Side-chain replacements in a minibinder against an Endozoicomonas montiporae hydroxylase domain

The target was the aspartyl/asparaginyl/proline hydroxylase domain-containing protein of Endozoicomonas montiporae, possibly a single domain of it.

Target sequence: MGIQNFDRLRQDAINLIQSEEWLDHVNLKDYQGSWQVLPIRGLACHIDAHPVLQAFQISNDDSQLYINYPTAEQLPDVIDLFQNLHCDILSARLMKLAPGACIKTHRDNGLCFSMGQVRLHFCLVSNHNVAFTVAGKPLAIQEGELWYINAHEPHSVVNHSNISRIHLVIDCLSNDWLGDRLGTQCSTR

Starting minibinder: GLYIEKGIVVNRLEDLGFSDKEIDEVTRQFVEFAKEANKKSNKLVQEVILALVEFIDLLEEEGDKIDKQEAFEEFVEDMKEIVQ

A model of the two together, with the target as the first chain:
Amino acid sequence: MGIQNFDRLRQDAINLIQSEEWLDHVNLKDYQGSWQVLPIRGLACHIDAHPVLQAFQISNDDSQLYINYPTAEQLPDVIDLFQNLHCDILSARLMKLAPGACIKTHRDNGLCFSMGQVRLHFCLVSNHNVAFTVAGKPLAIQEGELWYINAHEPHSVVNHSNISRIHLVIDCLSNDWLGDRLGTQCSTR
Amino acid sequence: GLYIEKGIVVNRLEDLGFSDKEIDEVTRQFVEFAKEANKKSNKLVQEVILALVEFIDLLEEEGDKIDKQEAFEEFVEDMKEIVQ
Repeated sequence: MGIQNFDRLRQDAINLIQSEEWLDHVNLKDYQGSWQVLPIRGLACHIDAHPVLQAFQISNDDSQLYINYPTAEQLPDVIDLFQNLHCDILSARLMKLAPGACIKTHRDNGLCFSMGQVRLHFCLVSNHNVAFTVAGKPLAIQEGELWYINAHEPHSVVNHSNISRIHLVIDCLSNDWLGDRLGTQCSTR
Repeated sequence: GLYIEKGIVVNRLEDLGFSDKEIDEVTRQFVEFAKEANKKSNKLVQEVILALVEFIDLLEEEGDKIDKQEAFEEFVEDMKEIVQ
């Protein structure tokens, strides 16, 4: 599944490296190098709030409203991507992993289709020297591809390249539409 | 600014031997004080994040030499002082 104007989206994401202040992920010995985050979509009540409040999805409230943040206007093709996802999109953010950096093996408990929440990765900037491993198997993720990542399984990322790797990470509620797409997805994407 | 994914926090607490119920309580308290700090400034939220980091670092460094409940209570007190 690709975006109609991927080259523009890729260039827009690269431009954001220079034009936006990215958040530094706190290191609890879970990564080496630089791992940065730029929020794109989240709870409406958090638009002026610190992004960590979103990361913890603080809620027992079934009526929570998620919106695209103003930064998403610099990524119009992301808005188009969201419109093609026929599911409830919760949060989304860009994640940047600097050259030589790695995120050590870890699990995000509960983030898998069968447990109600799906994590998608859209690959914006990468190359063959970036190793993304899930459940002990390397994934052949290429730029412009949208992948379901079973984050409930152990996974890691090593950026052996000389470029920053950028993914758009999207959290969605599981539904029948996603289930049909995932059920027909045989190997990649 | 500073940021942290919830999954990273949960993963670290699991490695430190916390039960699911204990992890829920740690994250619940962190969130309550982060909300309170956010009413005042982003800087105070970052101090609350750093208090969480210090709590986890203390447990990793001291291991069995420190009572988890006492460390957690001190963490809660640190956050209370930050948001006052």

All structures and outcomes were computed from models of the binding interface, and none was measured.

1. With Gly7→Pro + Phe30→Leu in the binder, the modelled interaction got weaker. Phe30, in the second helix, had rested against the target's Val52 and Phe56, while Gly7 only grazed its Arg107 and Asp108. The candidate could not be placed reliably. Proline may have distorted the first helix, or leucine may have covered the hydrophobic patch less well.

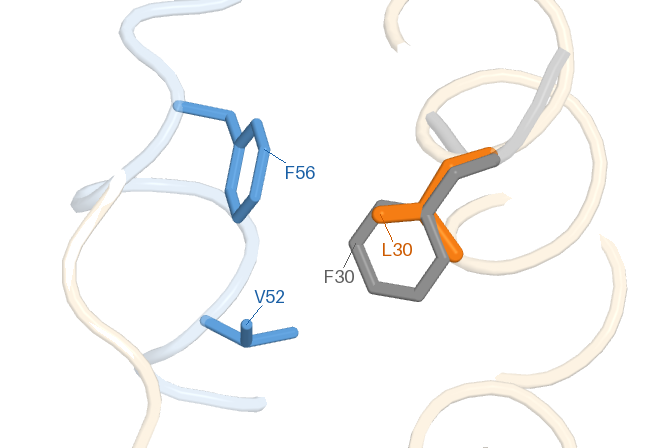
Phe30→Leu near the target's Val52 and Phe56, with the candidate laid onto the earlier pose (old side chain gray, new orange, target residues blue). Each close-up shows one of several predicted models, with close polar atoms joined by dashes; a bond that most other predictions lack is treated as absent in the text.

2. Ile8→Met + Asn11→Ser raised computed binding, and both replacements were carried forward. In the first helix, the longer, flexible Met8 kept isoleucine's contacts with the target's His25, Asp30, Trp35 and His106 and also reached Leu28. Asn11 had hardly met the target, whereas Ser11 hydrogen-bonded to the backbone of its Arg107 and Asn109. The binder's Gly7 and Val10 also engaged Asn109, suggesting that the small serine let the helix settle against this loop.

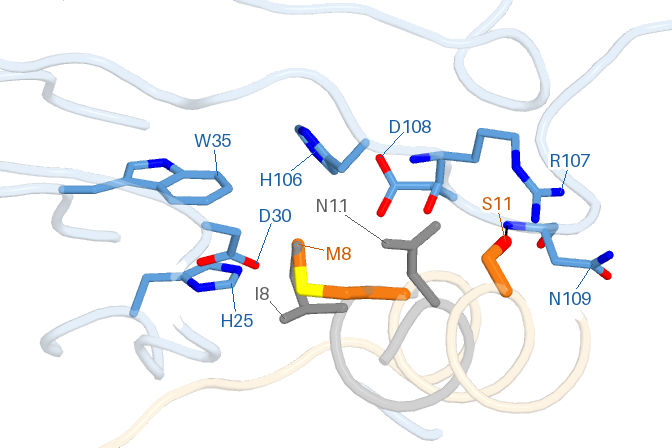
Ile8→Met + Asn11→Ser with the target's His25, Asp30, Trp35 and His106 to Asn109.

3. The predicted effect of Tyr3→Arg + Lys35→Gln was negative. Tyr3, in the binder's N-terminal loop, had lain against the target's Leu23, His25 and Val37 and made backbone hydrogen bonds with its Asp24 and Val26. Arg3 instead met the target's Tyr31 and Trp35 in a shifted pose, and the marginal contacts at binder position 35 lapsed. A charged chain probably suited the tyrosine's largely hydrophobic site poorly.

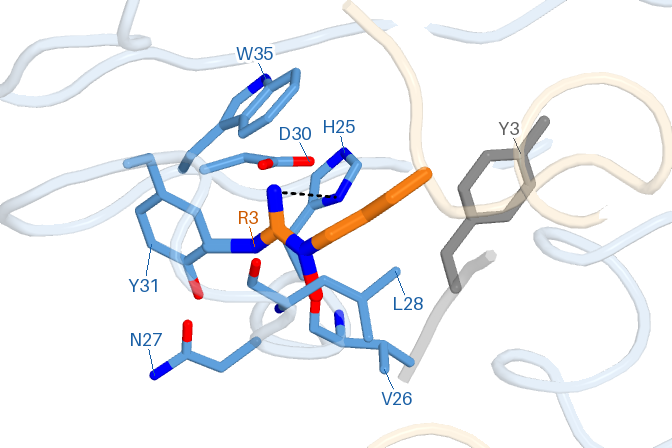
Tyr3→Arg near the target's His25, Tyr31 and Trp35, with the old binder laid onto the new pose.

4. Phe33→His + Glu61→Tyr left computed binding about the same, and neither was retained. Binder position 33 had no stable contact in either form. In the third helix, Tyr61 exchanged glutamate's salt bridge to the target's Lys29 for packing against that lysine, while the binder's Asp57 took up the salt bridge, perhaps compensating.

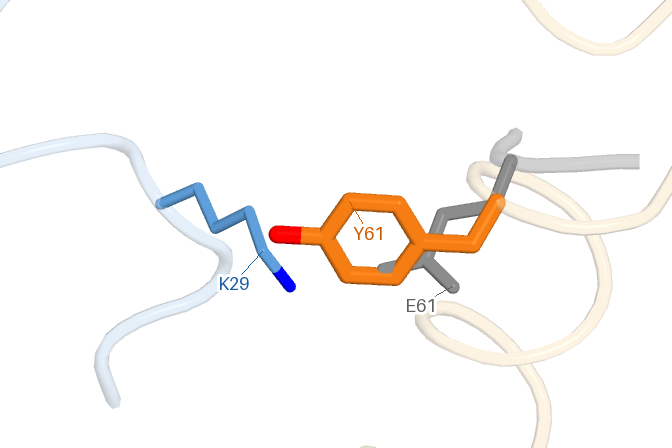
Glu61→Tyr beside the target's Lys29.

5. Tyr3→Ile + Lys6→Tyr was inferior by the score to the best design so far. The candidate had no dependable pose, so its contacts could not be read. Isoleucine may have been a poor substitute for the flat ring lying on the target's Leu23, His25 and Val37, but the pair also removed the lysine that had leaned on the target's Phe56.

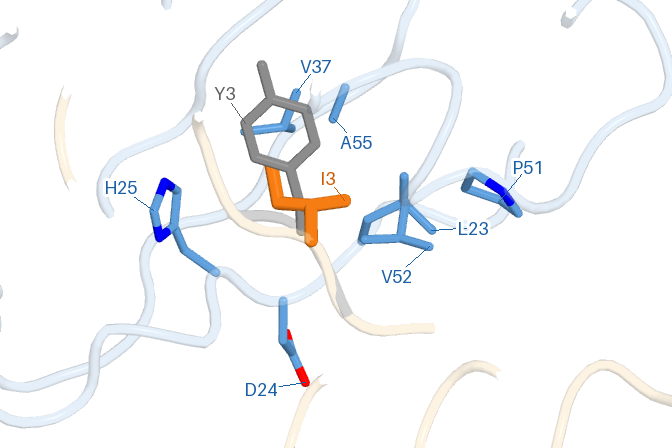
Tyr3→Ile among the target's Leu23, His25, Val37 and Pro51.

6. Computed binding went down with Glu5→Gln + Val45→Thr. The binder's Glu5 had formed a salt bridge with the target's Arg119, despite lying near its acidic Asp108, and Val45 had touched the target's His50. The new pose was uncertain. Both replacements roughly preserved shape, which pointed to the lost charge or the added polarity as possible causes.

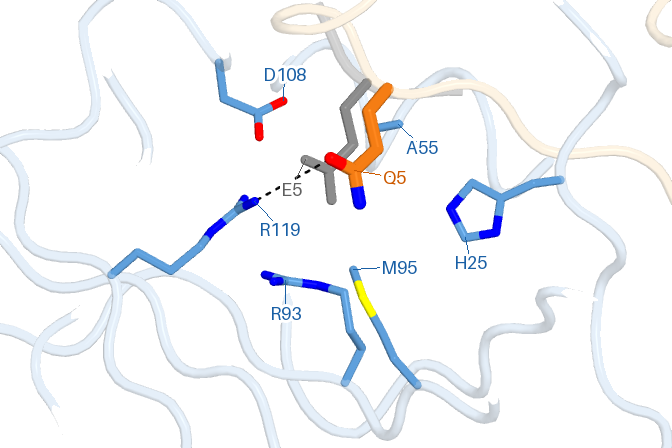
Glu5→Gln near the target's Arg93, Asp108 and Arg119.

7. Asn42→Leu + Val53→Ile was expected to hurt. In the binder's third helix, Asn42 had only brushed the target's His50, and Val53 had sat against its Leu28. Both replacements added hydrophobic bulk, yet no reliable complex emerged, and the contacts did not explain why.

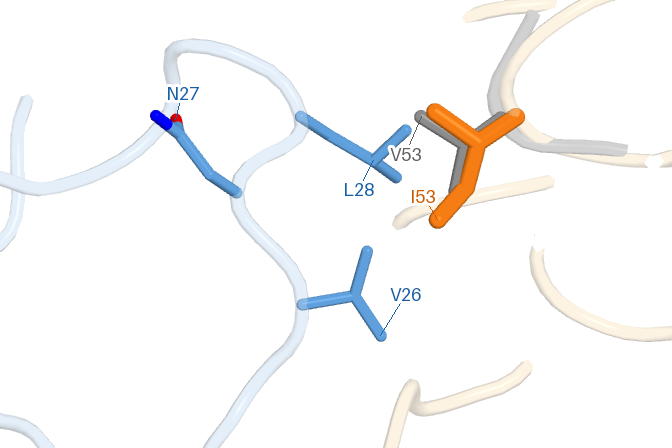
Val53→Ile near the target's Val26, Asn27 and Leu28.

8. The modelled interaction got stronger with Gln46→Asp + Glu61→Tyr, and this candidate became the best design so far. Where Gln46 had scarcely reached the target's His50, Asp46 hydrogen-bonded to it, as suits a carboxylate beside an imidazole. Tyr61 again packed against the target's Lys29, now joined by the binder's Asp57. Since Tyr61 had brought no net gain in candidate 4, Asp46 seemed the likelier contributor, although neither was tested alone.

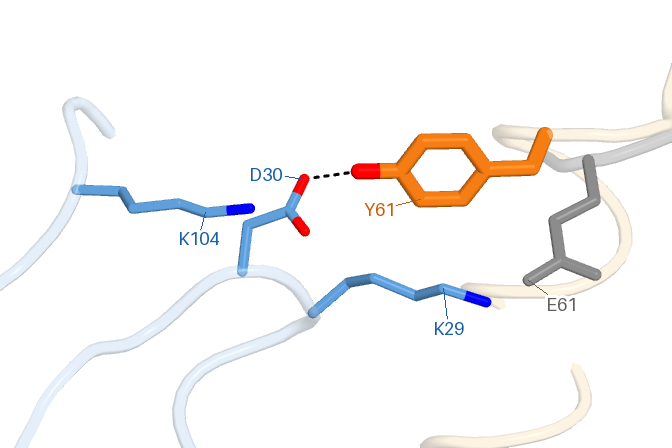
Glu61→Tyr with the target's Lys29, Asp30 and Lys104.

9. Glu5→Gly + Asp46→Leu had a strongly negative predicted effect. The pair removed the binder's salt bridges to the target's Arg93 and Arg119 along with the new hydrogen bond to its His50, and the model found no trustworthy pose. Together with candidate 6, this suggested that binder position 5 needed its negative charge, though the loss of Asp46 may have mattered as much.

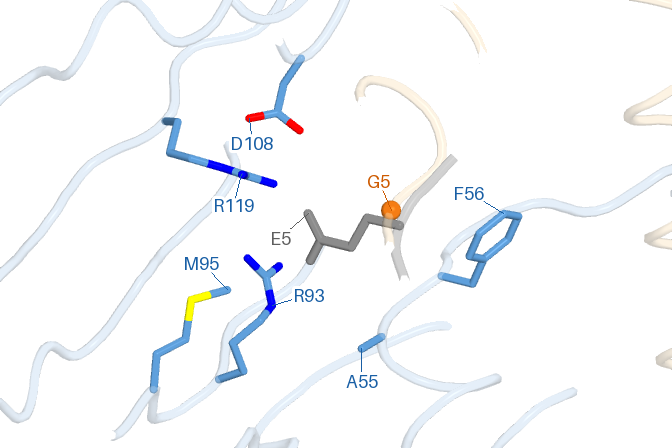
Glu5→Gly near the target's Arg93, Met95, Asp108 and Arg119.

10. Gly1→Asn + Asn42→Ala lowered computed binding. Asn1 preserved the backbone hydrogen bond to the target's Asp24 and added contact with its His50, but the short Ala42 nearly lost touch with that histidine. The binder's Ile4 also left the target's Phe56, and its Asp57 no longer packed on Lys29. These losses apparently outweighed the added contact.

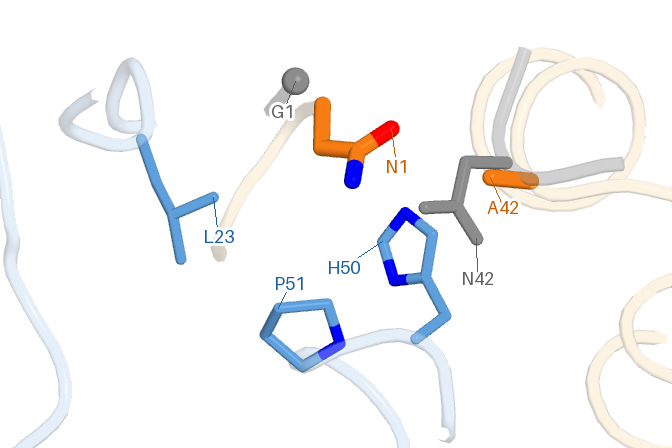
Gly1→Asn + Asn42→Ala with the target's Leu23, His50 and Pro51.

11. With Thr27→Ile + Ala34→Ile, computed binding went up sharply, and both were kept. These positions in the binder's second helix had made only glancing contact with a hydrophobic helical stretch of the target. Ile27 now packed against the target's Phe56, and Ile34 against its Val52 and Leu53. The larger nonpolar side chains probably filled underused space, even though the binder's neighbouring Phe30 and Val31 each gave up some contact.

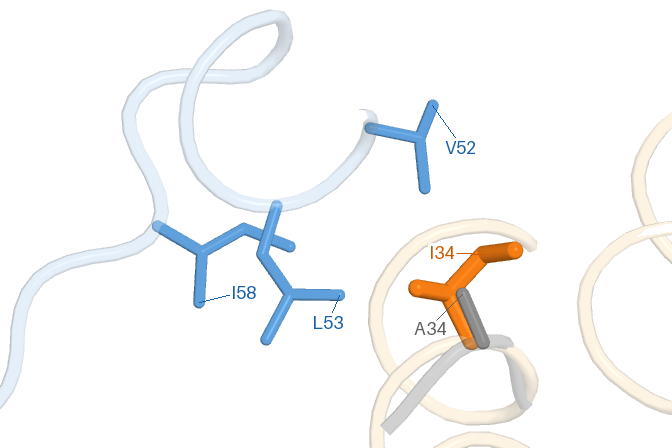
Ala34→Ile beside the target's Val52, Leu53 and Ile58.

12. Phe33→His + Gln69→Glu was inferior by the score. Neither binder position, in the second and fourth helices respectively, touched the target consistently before or after. The contacts offered no explanation, and any effect through the binder's own fold or charge remained conjecture.

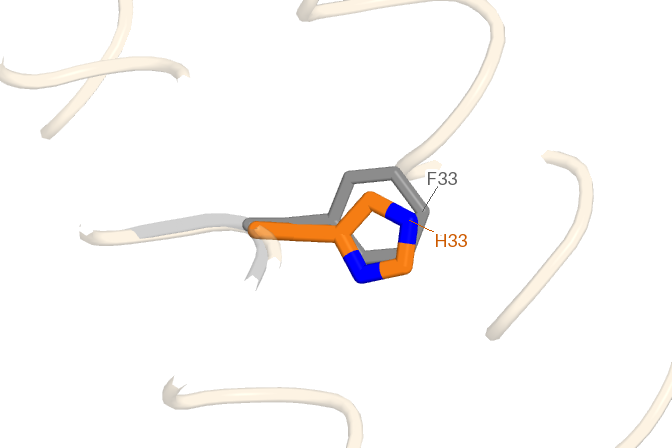
Phe33→His, with no target residue close enough to be drawn.

13. Tyr3→Phe + Ile4→Leu made the modelled interaction much weaker. Phe3 kept the backbone hydrogen bonds but left the target's Leu23, Pro51 and Ala55, touching its Arg93 instead. Leu4 met the target's Val26 and Phe56, as isoleucine had. The binder's Gly1, Leu2 and Ser11 lost hydrogen bonds, suggesting that removing a hydroxyl or moving a branch point was enough to reseat the N-terminal segment.

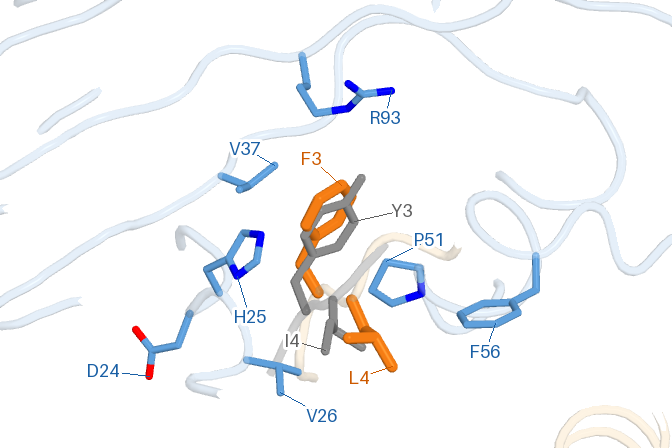
Tyr3→Phe + Ile4→Leu with the target's His25, Val26, Val37, Phe56 and Arg93.

14. Leu2→Lys + Lys35→Leu was expected to hurt binding. Lys2 retained the backbone hydrogen bond to the target's His50 and added contact with its Val26, while Leu35 touched the target's Ile58 just as lysine had. Further away, the binder's Glu60 displaced Asp57 and Tyr61 as the partner of the target's Lys29. The local contacts gave no clear reason for the decline.

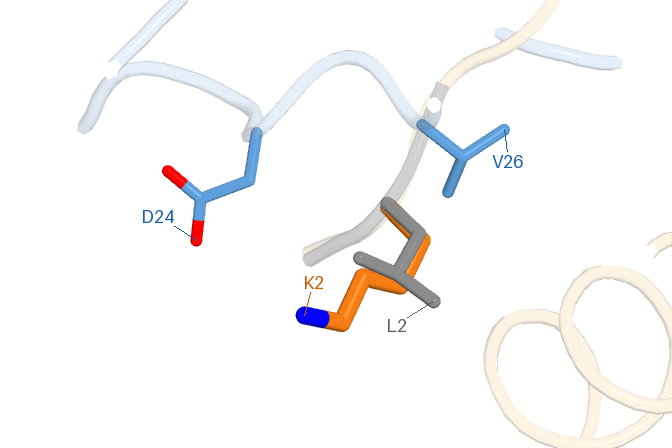
Leu2→Lys near the target's Asp24 and Val26.

15. Computed binding fell steeply with Gly1→Val + Asn38→Phe. Val1 packed against the target's Leu23, His50 and Pro51 but forfeited the backbone hydrogen bond to its Asp24. Phe38 touched the target's Ala49 and Leu53 but could not replace asparagine's hydrogen bond to the His50 backbone, and the binder's Leu2 lost its bond to that residue too. Hydrophobic contact appeared to be a poor exchange for these polar anchors.

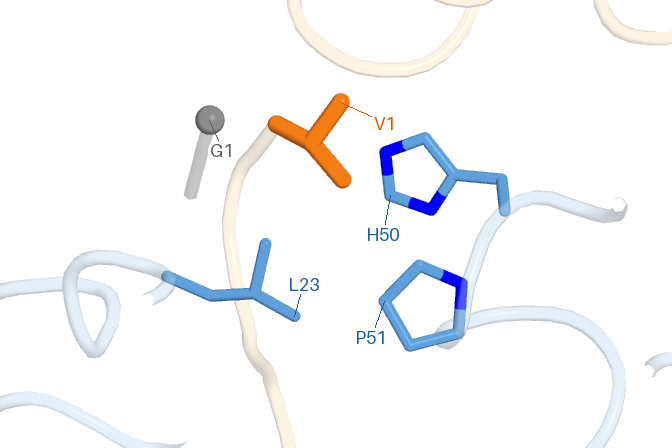
Gly1→Val beside the target's Leu23, His50 and Pro51.

16. Tyr3→Leu + Asp15→Gln was far inferior by the score. Leu3 kept much of the tyrosine's packing but lost the target's Ala55 and the backbone bond to its Asp24, and the binder's Gly1 and Leu2 also lost hydrogen bonds. In the first helix, neutral Gln15 gave up aspartate's salt bridge to the target's Arg107. Either the loosened loop or the missing charge could have been responsible.

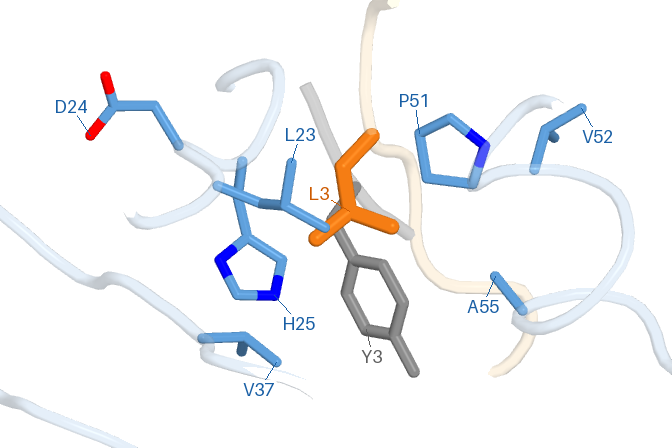
Tyr3→Leu among the target's Leu23, Asp24, His25, Val37 and Ala55.

The best design overall was candidate 11, carrying Ile8→Met + Asn11→Ser + Thr27→Ile + Ala34→Ile + Gln46→Asp + Glu61→Tyr. Its interface was confidently modelled, and its predicted binding was far stronger than that of the starting design.

Final minibinder: GLYIEKGMVVSRLEDLGFSDKEIDEVIRQFVEFIKEANKKSNKLVDEVILALVEFIDLLEYEGDKIDKQEAFEEFVEDMKEIVQ

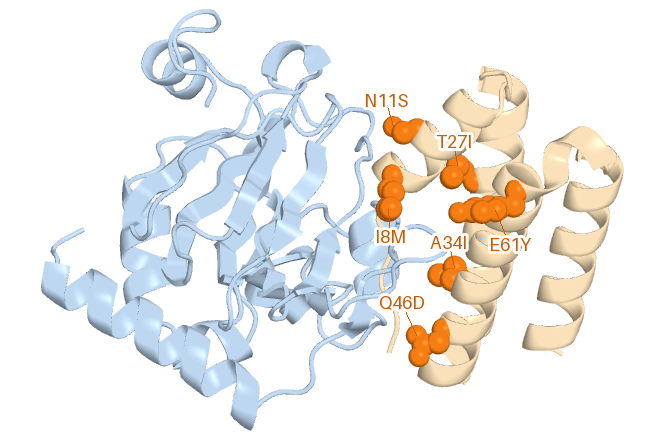
The final complex, with the target pale blue, the binder pale orange and the side chains that differ from the start as orange spheres.

Because replacements came in pairs, the preferences at individual positions remained inferences. The predictions favored a binder whose N-terminal loop paired its backbone with the target's Asp24 and Val26, using glycine at position 1, tyrosine at 3 and isoleucine at 4, with Glu5 facing the target's Arg119. Along the first helix, they favored methionine at 8 against the target's His106, a small hydrogen-bonding serine at 11, and acidic residues at 14 and 15 beside its Arg107.

The largest predicted gain came from isoleucines at binder positions 27 and 34, which, together with Phe30, covered the target's Val52, Leu53 and Phe56. Around the target's His50, the models favored the polar binder residues Asn38, Asn42 and Asp46, while the binder's Asp57 and Tyr61 lay against the target's Lys29. They disfavored every candidate that replaced the binder's Tyr3, removed the charge of Glu5, or traded hydrogen bonds around the target's His50 for hydrophobic bulk.